# Editing a nanobody against a conserved Lactobacillaceae protein

Our target was a conserved cytosolic protein from Lactobacillaceae, or possibly one domain of it: MNNYSYPIFPDWSKEELMDMMALYNAVESAYEDANGVNAEKVVKLYNRFREINPAKMEQKQIDRDFQNISDYSIYKTFQAATKAKTKNIRM

We started from this nanobody: QVQLQESGGGLVQAGGSLRLSCAVSGISSRYISVYWYRQAPGKQRELVAIILMAGIIYYADSAKGRFTISRDNTKNTVYLQMDNLKPEDTAVYYCNAQRGDSEYWGQGTQVTVSS

In silico complex, binder last:
């Protein structure tokens, strides 16, 4: 049994892992929580995601892999957050 | 309104097993991500394992190969199965739930592993 569940990469430091987990949790909440999730938080976490994974190919692979498991889109959640007219967004 | 209650801790000899439970009330466990942490006396709290809503799982190095996190939504409970326990696993174990912008903590359950 691997100690990693896809999409989690062994190259991430502990801090990077926690930031990526926070992003995944925020995206899941945007889709599943009736109250949605704070838009500024999503933007901050997405920007951090791009810092952690600077290659666009890696960013697209992560979004694709996450969506295959969860059915949620990181990128569409980020897009909604950037266009938000309210404090919270829902997907 | 959302509450978490850990249970299943206790005293066990090295090499033994315990199953910790994080019972969730006030919300269905399918709509939260659950993090297990532990804190030994005089040490900083450390992450042990994570299970996200979609079932994505992470284990810290200290837990790899010995601990298994799982969710039973019919019982509204998240479990941490701990096998091959070592004295260094002695700590208070906490479950933490993440939901939207909210965070909830249980009270903790003591695990003591004797040599």
């Amino acid at each position: 049994m691997n100690n990693y569940s896809y999409p989690i990469f062994p190259d991430w430091s502990k801090e990077e892992l926690m930031d990526m987990m926070a992003l995944y949790n925020a995206v899941e909440s945007a889709y599943e929580d009736a109250n949605g999730v704070n838009a500024e938080k999503v933007v901050k976490l997405y920007n951090r995601f791009r810092e952690i994974n600077p290659a666009k190919m890696e960013q697209k692979q992560i979004d694709r892999d996450f969506q295959n498991i969860s059915d949620y889109s990181i990128y569409k959640t980020f897009q909604a957050a950037t266009k938000a007219k309210t404090k919270n967004i829902r997907m | 309104q959302v509450q978490l209650q850990e249970s299943g801790g206790g005293l066990v000899q090295a090499g033994g097993s315990l199953r910790l439970s994080c019972a969730v009330s006030g919300i269905s466990s399918r709509y939260i991500s659950v993090y297990w942490y532990r804190q030994a006396p005089g040490k900083q709290r450390e992450l042990v394992a994570i299970i996200l809503m979609a079932g994505i799982i992470y284990y810290a190095d200290s837990a790899k190969g010995r601990f298994t996190i799982s969710r039973d939504n019919t019982k509204n409970t998240v479990y941490l199965q701990m096998d091959n326990l070592k004295p260094e696993d002695t700590a208070v174990y906490y479950c933490n739930a993440q939901r939207g912008d909210s965070e909830y903590w249980g009270q903790g359950t003591q695990v003591t592993v004797s040599s």

Residues are numbered sequentially along each chain, without an antibody scheme. All structures and binding effects here were computed, and however plausible, they remain predictions.

The site was largely helical. The binder's CDR2 lay against a hydrophobic patch that included the target's Ile8, Leu17, Met21, Tyr24, Phe66 and Ile69. Beside it, the binder's Ser33 hydrogen-bonded to the target's Asn25 and Glu28, while CDR3 reached the target's Ser29, Asp33, Asn38 and Lys41.

## Met53Arg

We begin in CDR2, where the binder's Met53 rested against the target's Glu28 and Glu32 and made a backbone hydrogen bond to Glu28. Taken alone, the Met53Arg variant was predicted to bind far less tightly than the starting design.

No reliable pose emerged. Arginine looks attractive beside glutamates, but its charged tip may have been hard to accommodate where methionine packed. The edit was dropped.

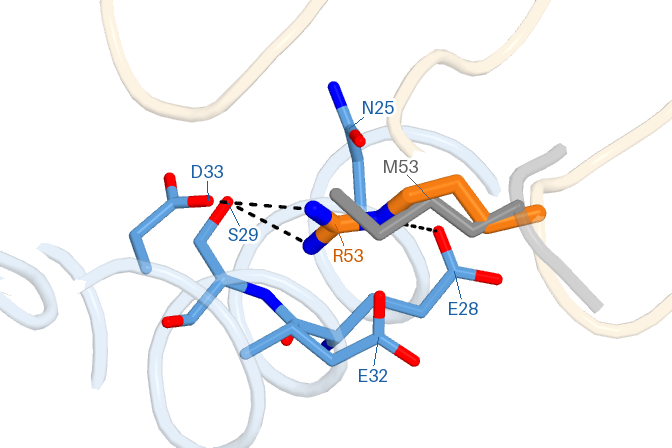
Met53Arg near the target's Glu28 and Glu32, with the old side chain gray, the new one orange and target residues blue. Dashes in these pictures mark polar contacts in a single prediction; only those that persist from model to model count as bonds in the text.

## Asp101Asn

In CDR3, the binder's Asp101 formed a salt bridge with the target's Lys41 and a hydrogen bond to the backbone of Asn38. Relative to the starting design, Asp101Asn was predicted to bind better.

Asparagine gave up the salt bridge but kept the backbone bond, nestled against the target's Val37 and Asn38, and hydrogen-bonded to Asn88. The binder's Tyr35 also gained contact with the target's Met21. An amide both donates and accepts hydrogen bonds, which may have suited this loop. This became the best design so far.

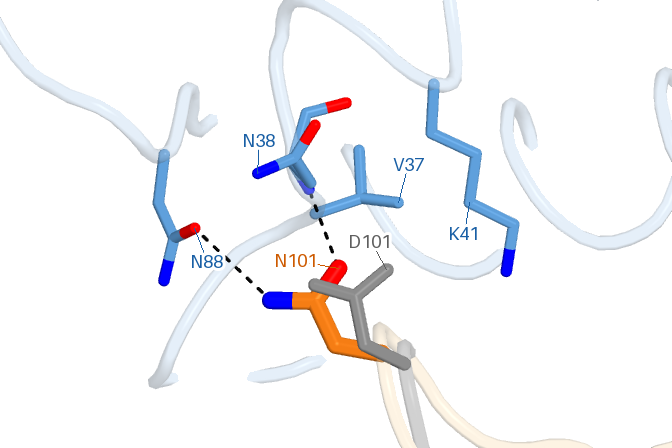
Asp101Asn with the target's Val37, Asn38, Lys41 and Asn88.

## Ile56Tyr

The binder's Ile56 sat among the target's Ile8, Phe66 and Ile69. The predicted outcome of Ile56Tyr for engagement of the target was a large loss.

The variant could not be placed with confidence. A hydroxyl-bearing ring perhaps fitted poorly in this greasy spot, so isoleucine stayed.

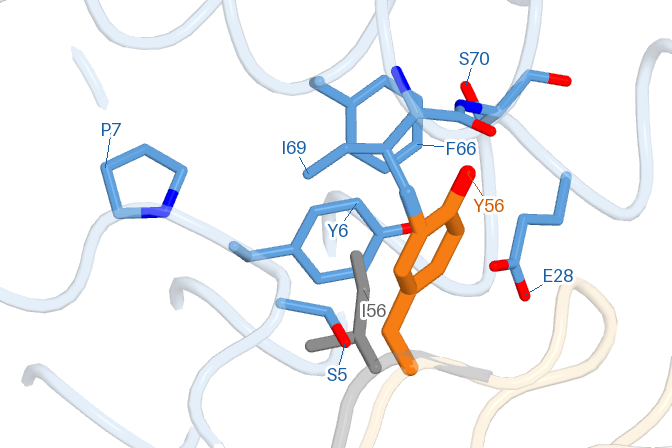
Ile56Tyr near the target's Pro7, Phe66 and Ile69.

## Ala54Arg + Asn101Thr

The binder's Ala54 touched the target's Ser70 and bonded to Glu28 through its backbone, while the binder's Asn101 engaged the target's Val37, Asn38 and Asn88. The Ala54Arg + Asn101Thr variant was predicted to show much weaker binding than the best design so far.

Its pose was uncertain. Arginine could have crowded alanine's small space, or threonine could have lacked the amide's reach; we cannot separate the two. Neither was kept.

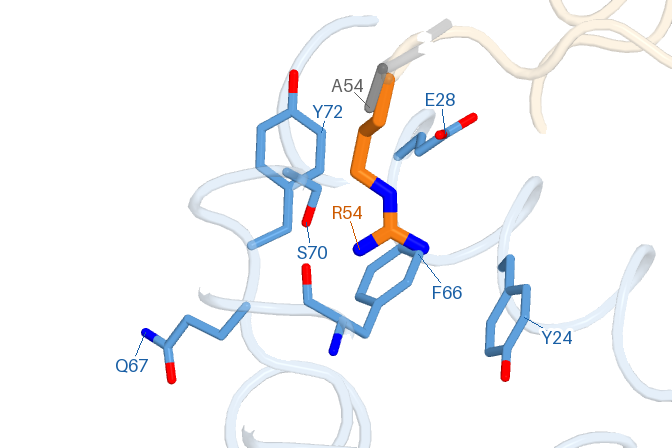
Ala54Arg, overlaid on the earlier design's pose, near the target's Glu28 and Ser70.

## Ile50Tyr

The binder's Ile50 leaned on the target's Met21. Taken alone, the Ile50Tyr variant was computed to bind far less tightly than the best design so far.

No dependable binding arrangement appeared, possibly because the ring was too bulky against this helix. We left the edit behind.

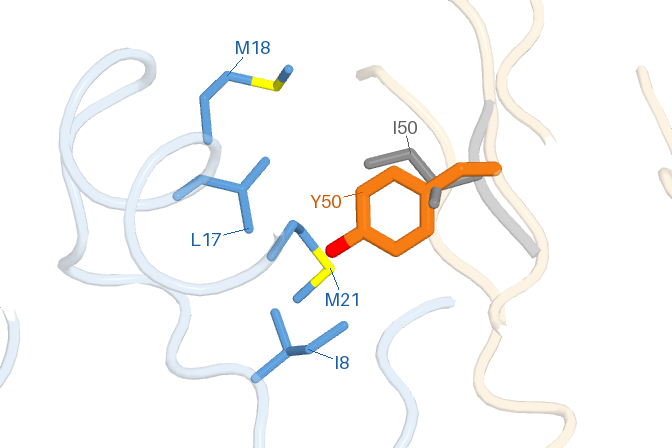
Ile50Tyr, overlaid on the earlier design's pose, near the target's Leu17, Met18 and Met21.

## Ser28Ala

Now to CDR1, where the binder's Ser28 had no consistent contact with the target. Relative to the best design so far, Ser28Ala was predicted to bind better.

Alanine made no lasting contact either, so the contacts do not explain the gain, though an effect on loop shape is conceivable. Ala28 joined Asn101 in the best design so far.

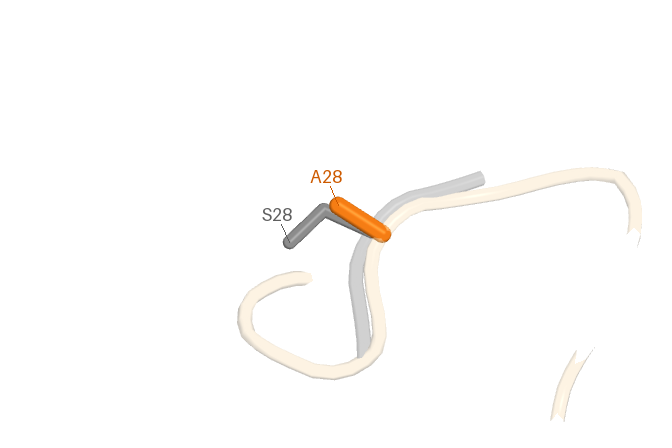
Ser28Ala, with no target residue close enough to draw.

## Ile32Phe + Glu103Asp

Neither the binder's Ile32 in CDR1 nor its Glu103 in CDR3 regularly touched the target. The predicted outcome of Ile32Phe + Glu103Asp for engagement of the target was an improvement.

The larger ring and the shorter acid also lacked stable contacts. The interface therefore offered no explanation, and neither edit can claim the credit alone. Both were carried forward.

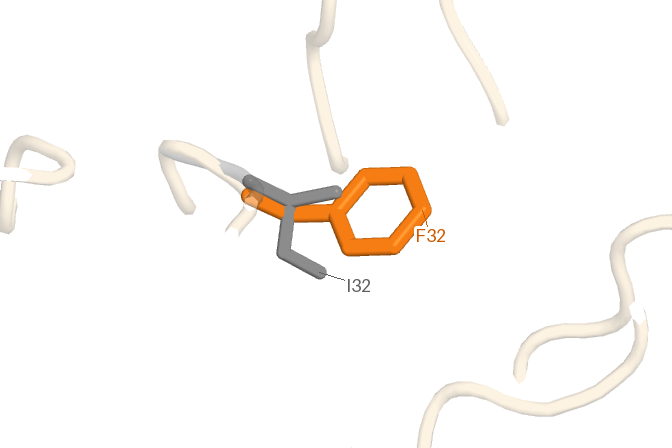
Ile32Phe, with no target residue near enough to show.

## Tyr35Arg + Leu52Met

The binder's Tyr35 covered the target's Met18 and Met21, and the binder's Leu52 met the target's Met21 and Tyr24. The Tyr35Arg + Leu52Met variant was computed to show much weaker binding than the best design so far.

It yielded no trustworthy pose. A charge beside the methionines, the loss of leucine's branched shape, or both could have been responsible. Both edits were discarded.

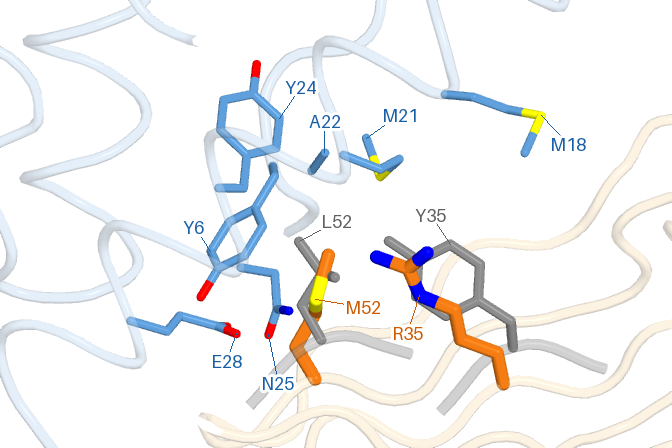
Tyr35Arg + Leu52Met with the target's Met18, Met21 and Tyr24.

## Met53Arg

Met53Arg came up again, with the binder's Met53 now lying against the target's Glu28 and Ser29 and still bonded to Glu28 through its backbone. Taken alone, this variant was predicted to bind far less tightly than the best design so far.

Again the pose was unresolved, suggesting that the intervening edits had not made arginine easier to fit. Methionine remained.

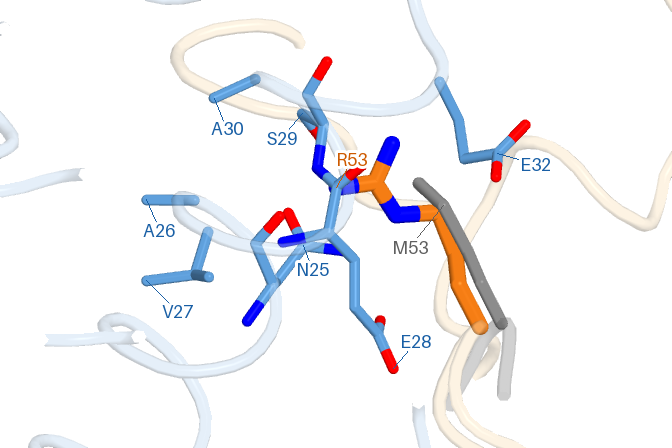
Met53Arg, overlaid on the earlier design's pose, beside the target's Glu28, Ser29 and Glu32.

## Ile56Leu + Ile57Leu

By now the binder's Ile56 touched the target's Tyr6, Ile8, Phe66 and Ile69, and the binder's Ile57 made a backbone hydrogen bond to that Tyr6. Relative to the best design so far, Ile56Leu + Ile57Leu was computed to bind far worse.

Leu56 retained only the target's Tyr6 and Ile69, while Leu57 lost the bond and merely grazed the target's Tyr4 and Ser5. The binder's Leu52 traded the target's Met21 for Tyr6. Moving a branch point at either position may have shifted the loop. Both isoleucines stayed.

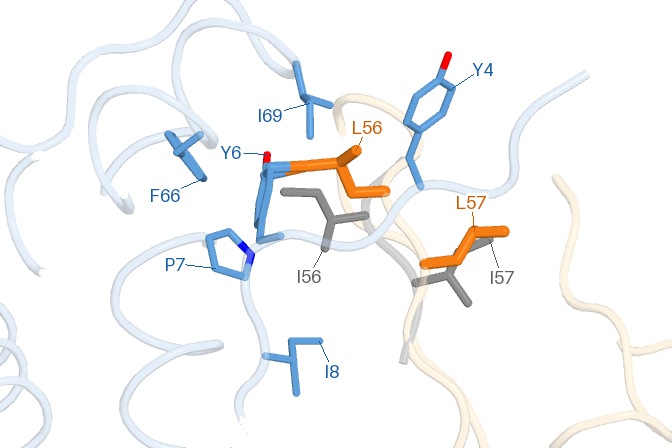
Ile56Leu + Ile57Leu with the target's Tyr6, Ile8, Phe66 and Ile69.

## Tyr58Arg

The binder's Tyr58 lay against the target's Ile8 and Leu17. The predicted outcome of Tyr58Arg for engagement of the target was a large loss.

No convincing pose was found. A flexible, charged chain plausibly could not reproduce tyrosine's fit on these nonpolar residues, and the edit was set aside.

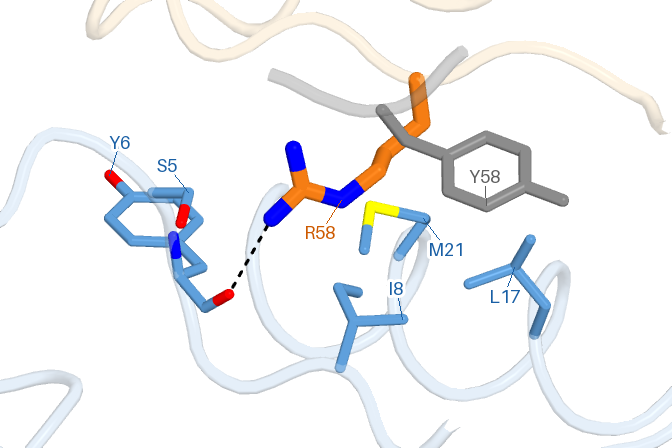
Tyr58Arg near the target's Ile8, Leu17 and Met21.

## Tyr31Ile + Tyr35Thr

The binder's Tyr31 only brushed the target's Glu32, whereas its Tyr35 pressed on the target's Met18 and Met21. The Tyr31Ile + Tyr35Thr variant was predicted to show stronger binding than the best design so far.

Neither new residue held a contact, but the binder's framework Leu47 and its Ile50 both reached the target's Met18. Removing the ring at 35 may have let them close in, although the edit at 31 could also have contributed. Both edits entered the best design so far.

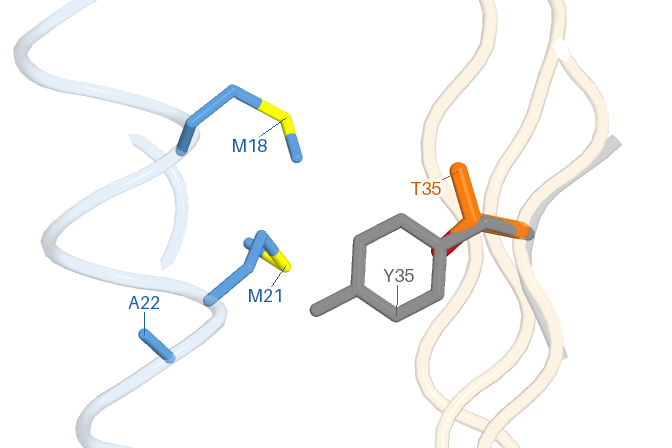
Tyr35Thr with the target's Met18, Met21 and Ala22.

## Ile50Phe

The binder's Ile50 now touched both Met18 and Met21 of the target. Taken alone, the Ile50Phe variant was computed to bind far less tightly than the best design so far.

Phenylalanine kept the target's Met21 and exchanged Met18 for Ile8 and Leu17. Meanwhile, the binder's Leu52 lost the target's Met21, and its Ile57 lost the bond to the target's Tyr6. As with tyrosine here, ring bulk was a likely problem: new contacts came at the neighbors' expense. Isoleucine was retained.

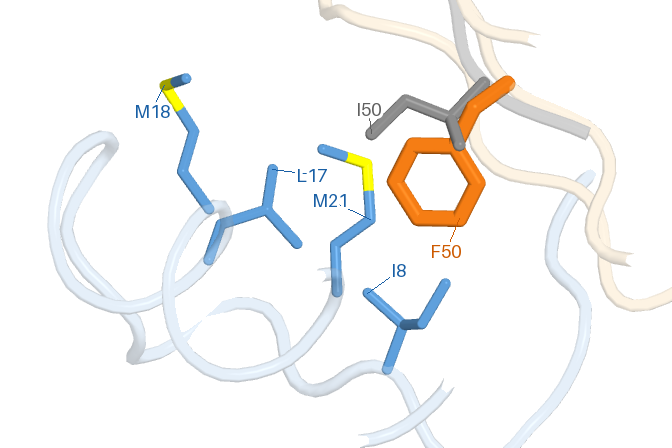
Ile50Phe among the target's Ile8, Leu17, Met18 and Met21.

## Met53Arg

Met53Arg returned when the binder's Met53 spanned the target's Glu28, Ser29 and Glu32, with its backbone bond intact. Relative to the best design so far, the variant was predicted to bind far worse.

Once more there was no credible pose, and the edit was dropped. Across these backgrounds, nearby negative charge seemed unable to compensate for losing methionine's fit.

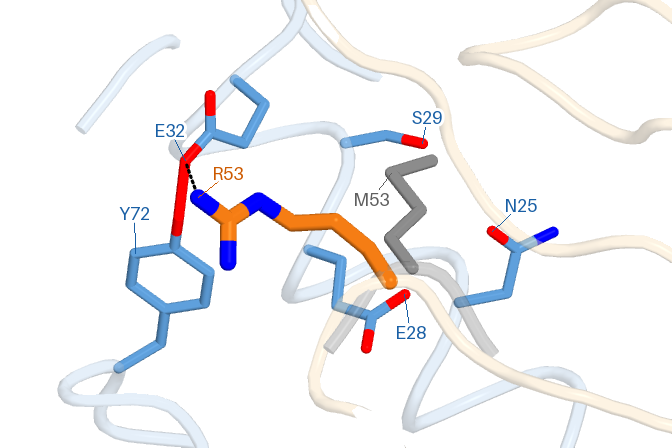
Met53Arg near the target's Glu28, Ser29 and Glu32.

## Tyr58Phe

Tyr58Phe removed just a hydroxyl from the binder ring that touched the target's Ile8 and Leu17. The predicted outcome for engagement of the target was a large loss.

The ring kept Leu17 but left Ile8 for the target's Pro7 and Met21. The binder's Ile50, Leu52 and Ile56 lost the target's Met18, Met21 and Tyr6, respectively. The binder's Glu46 gained a salt bridge to the target's Lys14, and its Leu52 reached the target's Glu28, evidently without compensating. The hydroxyl may have helped position the ring, though no hydrogen bond was seen to support that. Tyrosine stayed.

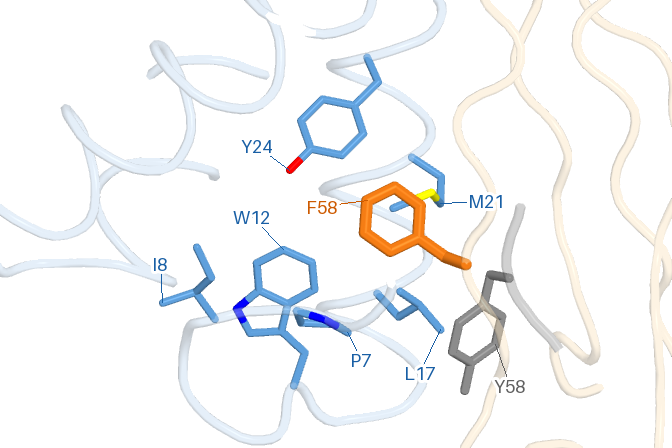
Tyr58Phe with the target's Pro7, Ile8, Leu17 and Met21.

## Ile56Val

The binder's Ile56 still bridged the target's Tyr6, Ile8, Phe66 and Ile69. The Ile56Val variant was predicted to show much weaker binding than the best design so far.

Valine touched only the target's Ser5 and Tyr6. The binder's Ile50 lost the target's Met18, and its Ile57 lost the backbone bond. Together with the tyrosine and leucine variants, this suggested a spot needing both isoleucine's length and its shape. Valine was not kept.

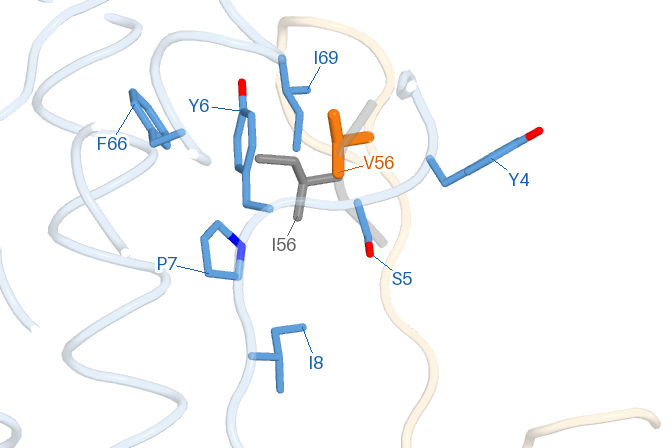
Ile56Val with the target's Ser5, Tyr6, Ile8, Phe66 and Ile69.

## What this target wants from a binder

The best design overall carried Ser28Ala + Tyr31Ile + Ile32Phe + Tyr35Thr + Asp101Asn + Glu103Asp: QVQLQESGGGLVQAGGSLRLSCAVSGIASRIFSVTWYRQAPGKQRELVAIILMAGIIYYADSAKGRFTISRDNTKNTVYLQMDNLKPEDTAVYYCNAQRGNSDYWGQGTQVTVSS

Its modelled interface was confident, and it was predicted to bind far better than the start.

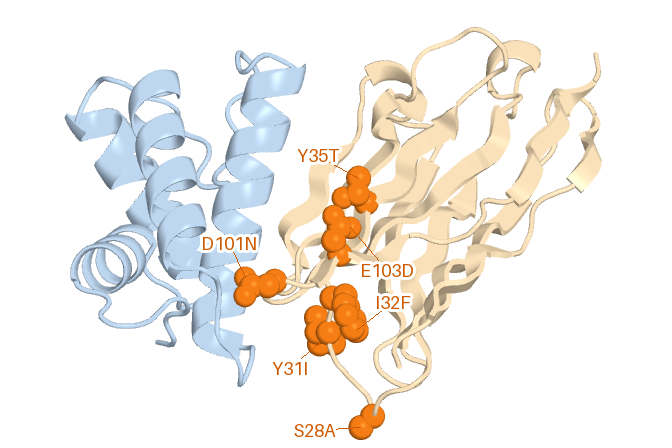
The final complex, with the target pale blue, the binder pale orange and side chains that differ from the start as orange spheres.

The predictions favored leaving the binder's CDR2 intact. That meant branched aliphatic Ile50 and Leu52 on the target's Met21, Ile56 against the target's Tyr6, Ile8, Phe66 and Ile69, and Tyr58 on the target's Ile8 and Leu17. The binder's uncharged Met53 and small Ala54 supplied backbone bonds to the target's Glu28, and Ile57 supplied another to the target's Tyr6. The binder's positions 52, 54 and 57 were only edited in pairs, so their preferences were less certain.

Around that core, the favored binder had Ser33 bonding to the target's Asn25 and Glu28, and a small Thr35 alongside Leu47 and Ile50, which covered the target's Met18. In its CDR3, Arg99 paired with the target's Asp33, Gly100 bonded to the target's Ser29, and a neutral amide at 101 engaged the target's Asn38 and Asn88. Of these CDR3 contacts, only position 101 was tested.

The predictions argued against arginine at binder positions 53 and 58, aromatic rings at 50 and 56, and even the seemingly mild Ile56Val and Tyr58Phe. They favored refining the edges of the interface while preserving the exact fit of its hydrophobic center.